# Reshaping a minibinder against an Algihabitans DUF1499 protein

A tryptophan sits in a surface loop of the DUF1499 domain-containing protein from Algihabitans, between a tyrosine and an aspartate. That loop and a second, bearing leucine and phenylalanine, form much of the site for a 73-residue helical minibinder. The structures here are modeled, and every binding effect is a prediction rather than a measurement.

Target: MILDLQNLTPPKKPNWHLVVPSGWAHTHAQARAPRFDVPLDILREALVAVAAEEPRCHLLALDKDARQAEFEQKSGLFGFPDRIVVEFVPLGNGASTLALYSYAVKGYWDLGVNRKRLERWLAALPAQIATLLSEEAPQVD

Starting binder: DRERFRRVVRGMRRVVARARRDGLSRSEIEARVEEIKEMAEQIREEYNNEELEEALEEFEREMLNYLVEQEEQ

Predicted starting complex, target first:
């Protein structure tokens, strides 16, 4: 397990953003993640594709047993490292959702960078999912 | 216009380097930040893109964090 997102107590600094599934009891979450009508494996692949399109963003770790992925994104001028931990959550009936925690590795302020990142990543997921589903559709002979 | 943008970025880097090397007071930081913002405003109509806005946000983040670090020393 990379981080225990369900029981996470973020730092008291304004340098992180936490999005969790609607079914989680979490006192610190700043937003709730949507339901996606795709299996967990498709959602994971879509999220990895979203991150791969981000500048200066790299996959650091995959923990298959915990269904978690970790990324690092550095800023372009001064190299501020931010980390993003994602946990993929199955919902049954071919649906899934996720938790996302984006935070600054150092410094007190992030000036909303981590919130804007997660909002951007979440907004990009439907298009990546649609692309993956079209690539997996059987060809008509 | 690319050169004017590069001049703004060089100004940002010089302020950060000077702060790290010699230290700057709060009033000096505020003055330098205002100078950089004025330079950026002069080119914004001609160089209106995400690159300039990202650079300004990153510079502001560095300077505010520098000031917090100074207050903790």
């Amino acid at each position: 397990m990379i981080l225990d997102l369900q029981n996470l107590t973020p730092p008291k600094k304004p340098n992180w953003h936490l999005v969790v599934p609607s079914g989680w009891a979490h006192t610190h979450a700043q937003a709730r993640a949507p339901r996606f009508d795709v299996p967990l494996d498709i959602l994971r692949e879509a999220l990895v594709a979203v991150a791969a399109e981000e500048p200066r963003c790299h996959l650091l770790a995959l923990d298959k047993d915990a269904r978690q992925a970790e990324f690092e994104q550095k800023s372009g001028l001064f190299g501020f490292p931010d980390r993003i931990v994602v946990e993929f959550v199955p919902l049954g009936n071919g649906a899934s959702t996720l938790a996302l925690y984006s935070y600054a590795v150092k410094g007190y302020w992030d000036l909303g960078v981590n919130r804007k990142r997660l909002e951007r990543w979440l907004a990009a997921l439907p298009a990546q999912i649609a692309t993956l589903l079209s690539e997996e559709a059987p060809q008509v002979d | 216009d690319r050169e004017r943008f590069r001049r703004v970025v060089r100004g940002m880097r010089r302020v950060v380097a000077r702060a790290r090397r010699d230290g700057l007071s709060r009033s000096e930081i505020e003055a330098r930040v205002e100078e950089i913002k004025e330079m950026a405003e002069q080119i914004r109509e001609e160089y209106n893109n995400e690159e300039l806005e990202e650079a300004l946000e990153e510079f502001e983040r560095e300077m505010l964090n520098y000031l917090v670090e100074q207050e903790e020393q």

The binder's first helix meets target Leu77 and Phe78. Its third helix spans both loops, reaching the target's Tyr108, Trp109 and Leu111. Each candidate makes changes to the running best and is compared with it.

## V16L/E58N/N65F

If V16L/E58N/N65F goes into the binder, is the modeled complex more or less stable?

Prediction: Much less stable.

No reliable pose emerges. In the starting binder, Val16 rests on target Phe78, Glu58 hydrogen-bonds to Ser75 and the Gly76–Phe78 backbone, and Asn65 bonds to the Tyr108 and Trp109 backbone. Disturbing the polar anchors on both loops may explain the result.

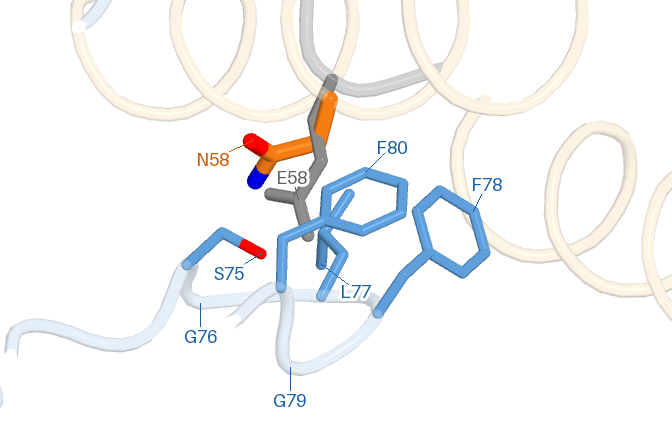
E58N laid onto the earlier pose near target Ser75–Phe80, with the old side chain gray, the new one orange and target residues blue. These views use one predicted model apiece and draw its polar contacts as dashes; some don't hold up in repeat predictions, and the text doesn't count them.

## L64W

Does L64W improve predicted binding?

Prediction: No, it makes binding worse.

Binder Leu64 lies against target Leu111, whereas tryptophan meets Trp109. Binder Arg61 also loses its hydrogen bond to the Trp109 backbone. The large ring may fit awkwardly beside this loop.

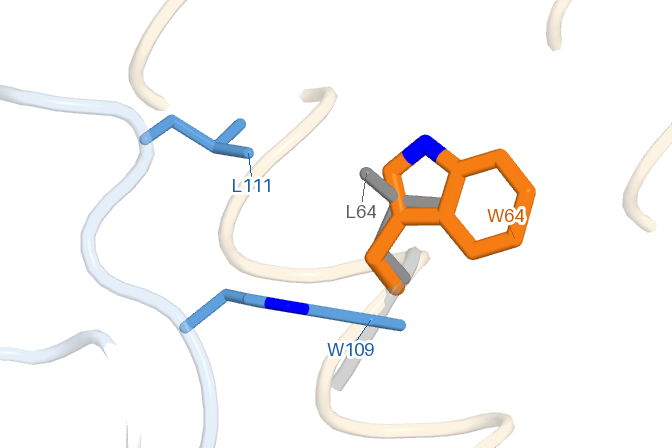
L64W with target Trp109 and Leu111.

## E57Q

Would E57Q tighten or loosen the modeled grip on the target?

Prediction: Tighten it.

Binder residue 57 trades a salt bridge with target Lys116 for a hydrogen bond to the Leu111 backbone, while binder Glu58 loses contact with Phe80. Unlike a carboxylate, an amide can donate hydrogen bonds, which may suit this spot better. Gln57 enters the running best.

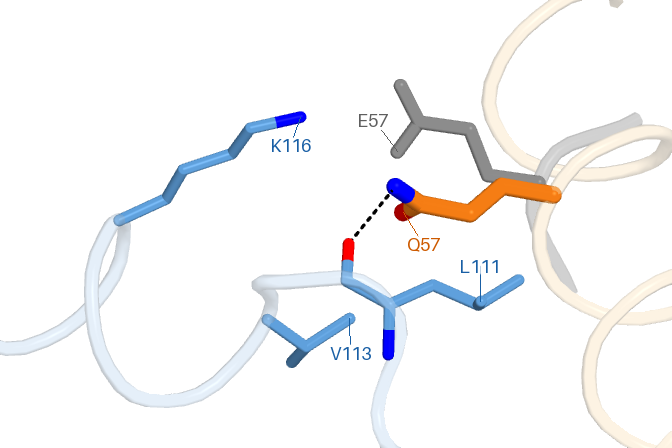
E57Q with target Leu111, Val113 and Lys116.

## R13K/E58G/R61V

Where do the predictions place R13K/E58G/R61V: stronger binder, weaker binder or no change?

Prediction: A much weaker binder.

The model finds no convincing placement. Binder Arg13 only grazes the target in the running best, but Glu58 holds one loop, and Arg61 pairs with target Asp82 and bonds to the Trp109 backbone. Glycine and valine cannot replace those side-chain bonds, which probably matters most.

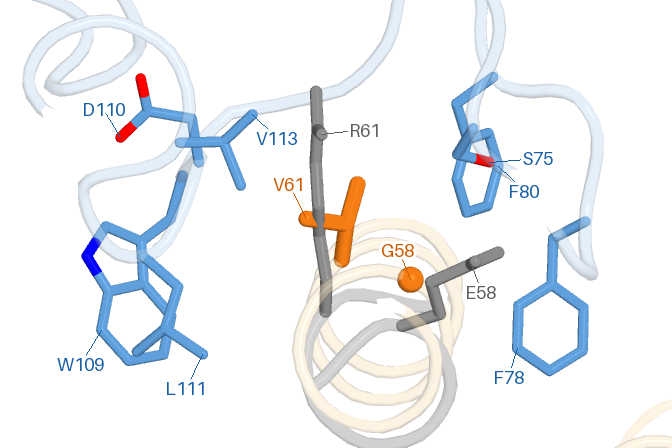
R61V and E58G with target residues including Ser75, Phe78, Phe80 and Trp109.

## Q57E/L64E/V68A

With Q57E/L64E/V68A, does the computed complex gain or lose stability?

Prediction: It loses stability.

Binder Glu57 again pairs with target Lys116 in place of the Leu111 backbone bond. Residue 64 shifts from Leu111 to Trp109, and Ala68 keeps valine's contact with Tyr108. Undoing E57Q likely contributes, though the other changes could too.

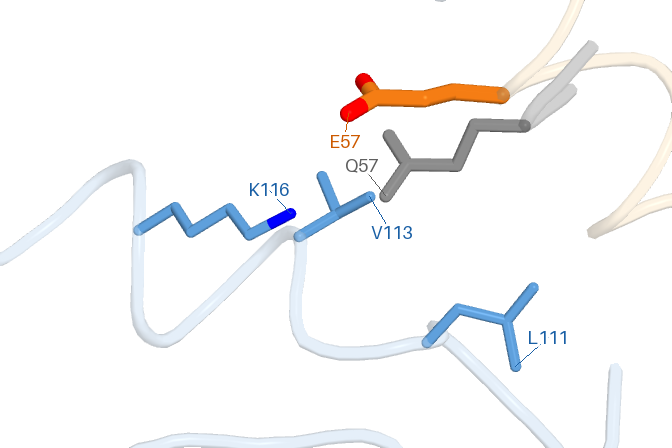
Q57E with target Leu111, Val113 and Lys116.

## R13Q/E60W/L64Y

Is R13Q/E60W/L64Y expected to improve binding?

Prediction: No, it makes binding much worse.

Binder residue 13 stays peripheral, and Trp60 only brushes target Leu111, which Glu60 packs against. Tyr64 switches from Leu111 to Trp109, and binder Asn65 stops packing there. Two new aromatic rings may crowd this loop.

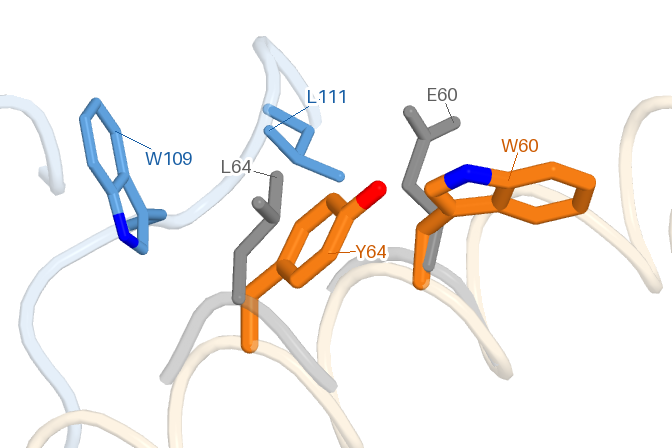
L64Y and E60W with target Trp109 and Leu111.

## R13K/E60Q/R61Q

Would R13K/E60Q/R61Q tighten or loosen the predicted hold?

Prediction: Loosen it.

Binder Gln61 keeps arginine's packing and its bond to the target's Trp109 backbone, but loses the Asp82 salt bridge. Lys13 remains marginal, residue 60 eases off Leu111, and binder Asn65 no longer packs against Trp109. The missing charge is a plausible cause, though it is not isolated here.

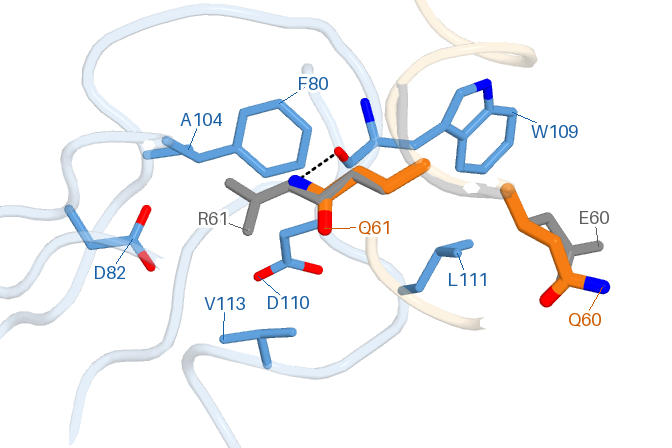
R61Q and E60Q with target residues including Asp82, Trp109 and Leu111.

## F59W/L64M/N65Y

Which bin suits F59W/L64M/N65Y in the model: stronger, weaker or unchanged?

Prediction: Far weaker.

No dependable pose is found. In the running best, binder Phe59 meets target Phe78, Leu64 meets Leu111, and Asn65 bonds to the Tyr108 and Trp109 backbone. Tyrosine is unlikely to reproduce that compact amide's geometry, but any of the changes could be responsible.

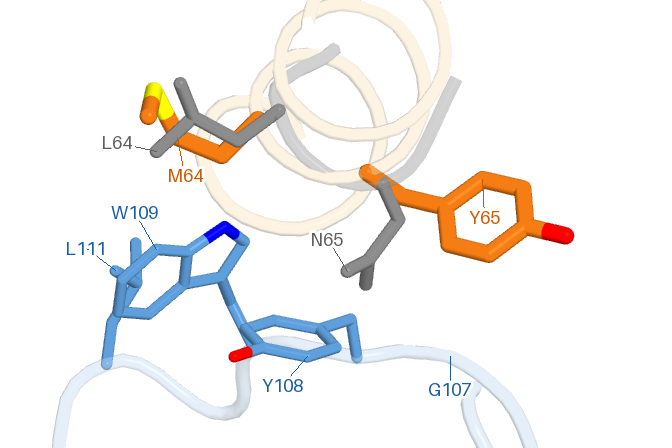
N65Y and L64M laid onto the earlier pose beside target Gly107, Tyr108, Trp109 and Leu111.

## A55M/Q57I/V68I

If the binder takes A55M/Q57I/V68I, is the predicted complex more or less stable?

Prediction: Less stable.

Binder Ile57 packs against target Leu111 but cannot make glutamine's hydrogen bond, a likely cost. Met55 still only skims Leu77, and Ile68 stays on Tyr108. Elsewhere in the binder, Glu62 gains contact with Phe78, while Val9 and Asn65 lose packing on Leu77 and Trp109, respectively.

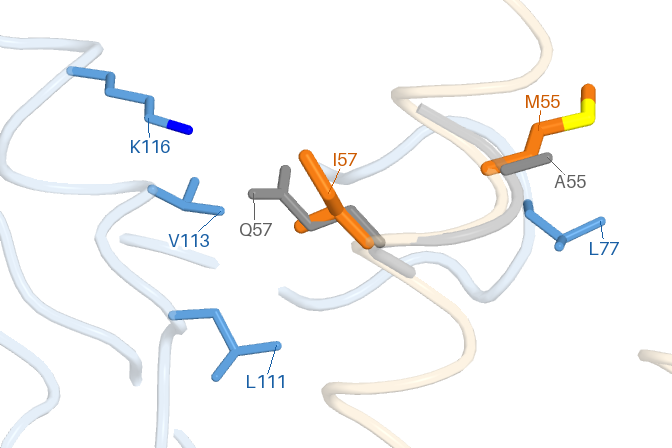
Q57I and A55M with target Leu77, Leu111, Val113 and Lys116.

## V16I/A55E/E58L

Does V16I/A55E/E58L improve computed binding?

Prediction: No, binding is far worse.

The binder has no trustworthy pose. Its Val16 and Ala55 make only nonpolar contacts in the running best, with target Phe78 and, faintly, Leu77. Leucine cannot supply Glu58's hydrogen bonds, suggesting that this greasy loop still needs a polar partner for its backbone.

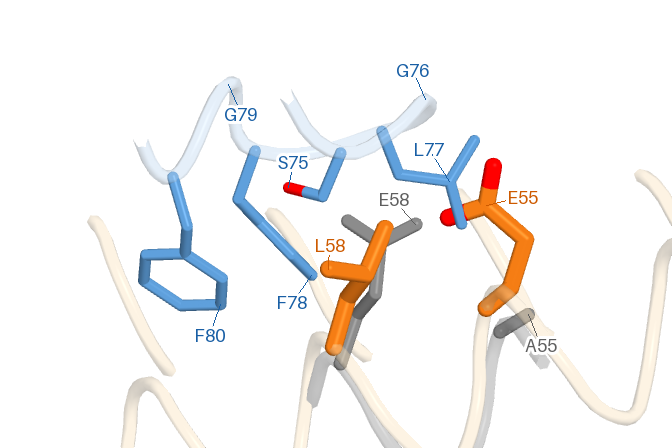
E58L and A55E laid onto the earlier pose near target Ser75–Phe80.

## R61M

Would R61M tighten or loosen the expected grip?

Prediction: Loosen it greatly.

Methionine preserves the packing against target Phe80, Asp110 and Leu111, but loses both the Asp82 salt bridge and the Trp109 backbone bond. Binder Val9 also leaves Leu77. This single change suggests that arginine's charged, hydrogen-bonding tip matters beyond the space its side chain fills.

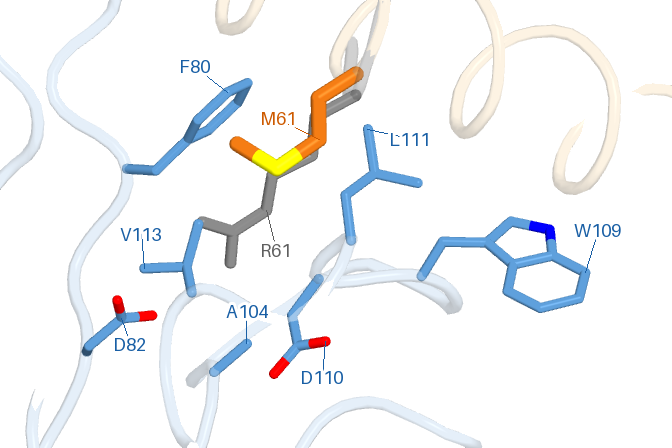
R61M with target residues including Phe80, Asp82, Trp109 and Leu111.

## V9M/A55L/R61K

Does V9M/A55L/R61K sort as a stronger, weaker or unchanged binder in the model?

Prediction: A far weaker binder.

No credible pose remains. Binder Lys61 keeps the positive charge but lacks the forked tip with which arginine can engage several partners. The larger side chains at 9 and 55, both near target Leu77, could also be responsible.

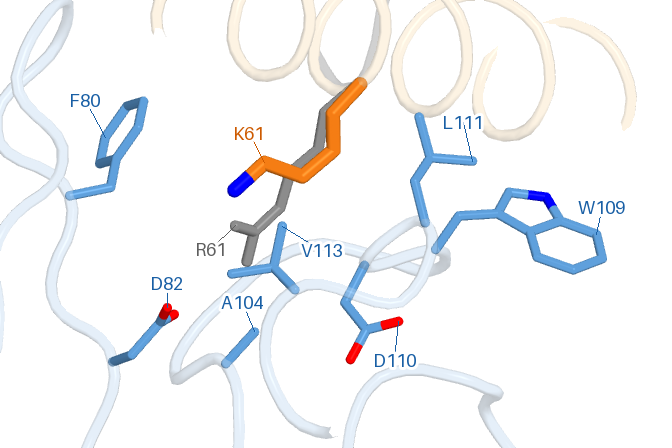
R61K with target residues including Phe80, Asp82, Trp109 and Asp110.

## E58D/E62A/L64A

With E58D/E62A/L64A, is the modeled complex more or less stable?

Prediction: More stable.

Binder Asp58 keeps the bonds to target Ser75 and the Leu77 and Phe78 backbone, drops the one to Gly76, and adds packing on Phe80. Ala62 touches both Phe78 and Phe80, where glutamate meets only Phe80. Residue 64 moves from Leu111 to Trp109.

Binder Met12 and Arg13 now pack against Leu77 as Val9 leaves it, and Arg61 loses its Trp109 bond and Leu111 contact. Shorter side chains may let the helix nestle against the phenylalanines. All three changes carry forward.

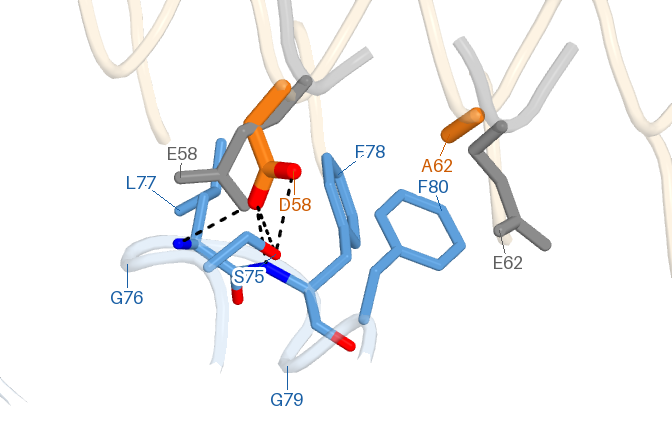
E58D and E62A with target Ser75–Phe80.

## Q57E/D58E/A62E

Does Q57E/D58E/A62E improve predicted binding?

Prediction: No, it makes binding worse.

Binder residue 57 swaps packing on target Val113 for the Lys116 salt bridge. Glu58 regains the Gly76 bond but loses Phe80, and Glu62 loses Phe78. Binder Arg61 recovers its Trp109 and Leu111 contacts, and Val9 replaces Met12 on Leu77. Extra polar bonds apparently do not outweigh the altered fit, although Q57E alone might explain the decline.

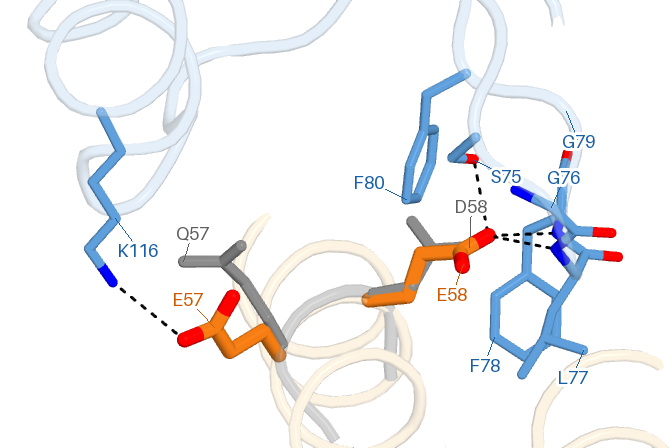
D58E and Q57E with target Ser75–Phe80 and Lys116.

## M12L

Would M12L tighten or loosen the computed grip?

Prediction: Loosen it.

Both side chains pack against target Leu77, and binder Arg13 even gains contact with Phe78. The contacts do not explain this loss.

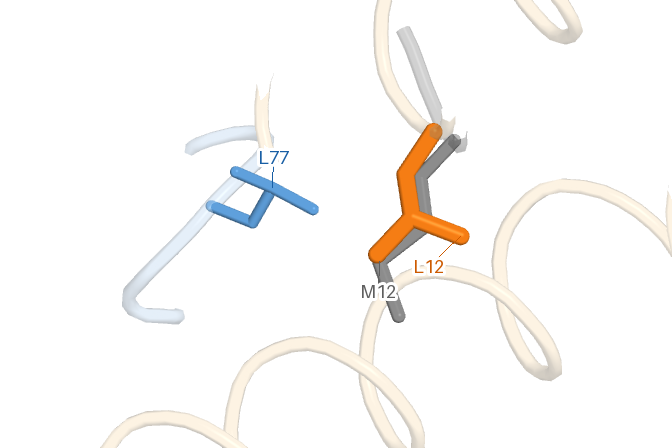
M12L with target Leu77.

## D1S/M39Q/E60L

Where does the model put D1S/M39Q/E60L: stronger binder, weaker binder or no change?

Prediction: Stronger binder.

Binder residues 1 and 39, in the opening loop and second helix, make no lasting target contact before or after. Residue 60 only grazes target Leu111 either way, while binder Val9 returns to Leu77. Removing two negative charges might help, but the contacts offer little explanation. All three changes are kept.

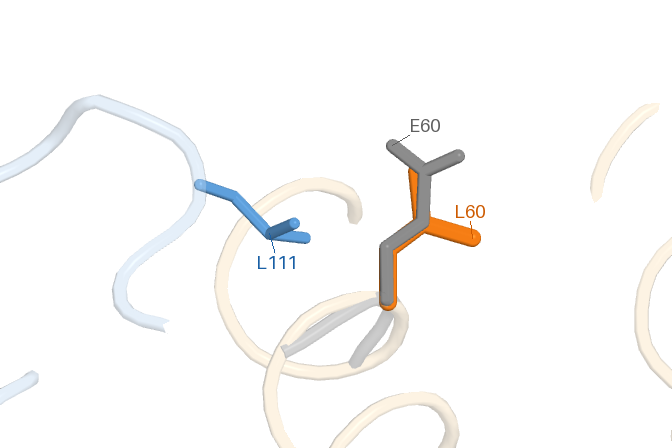
E60L with target Leu111.

## The overall best

The best design carries D1S/M39Q/E57Q/E58D/E60L/E62A/L64A. It is predicted to bind far better than the starting binder, with a confidently modeled interface.

Final binder: SRERFRRVVRGMRRVVARARRDGLSRSEIEARVEEIKEQAEQIREEYNNEELEEALQDFLRAMANYLVEQEEQ

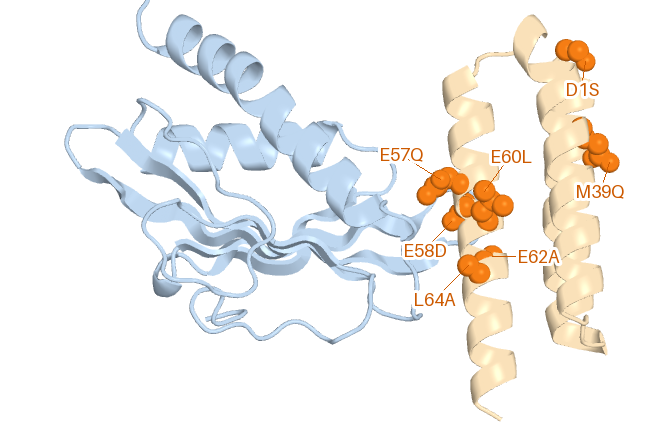
The final complex, with the target pale blue, the binder pale orange and side chains that differ from the start as orange spheres.

## What this target wants

The predictions favor polar anchors along the binder's third helix. Arg61 pairs with target Asp82, Asp58 holds Ser75 and the Leu77–Phe78 backbone, and Gln57 bonds to the Leu111 backbone. Asn65 engages the Tyr108–Trp109 backbone, though it is only ever replaced alongside other changes.

Around these anchors, the models favor close nonpolar packing: binder Val9, Met12 and the stem of Arg13 on target Leu77, Val16 and Phe59 on Phe78, and Val68 on Tyr108. Alanines at 62 and 64 appear to suit the target's aromatic rings, although they arrive together with Asp58.

The predictions argue against replacing Arg61, removing the acid at 58, putting large rings at 64 or 65, using leucine at 12, and restoring glutamate at 57 for the sake of its salt bridge.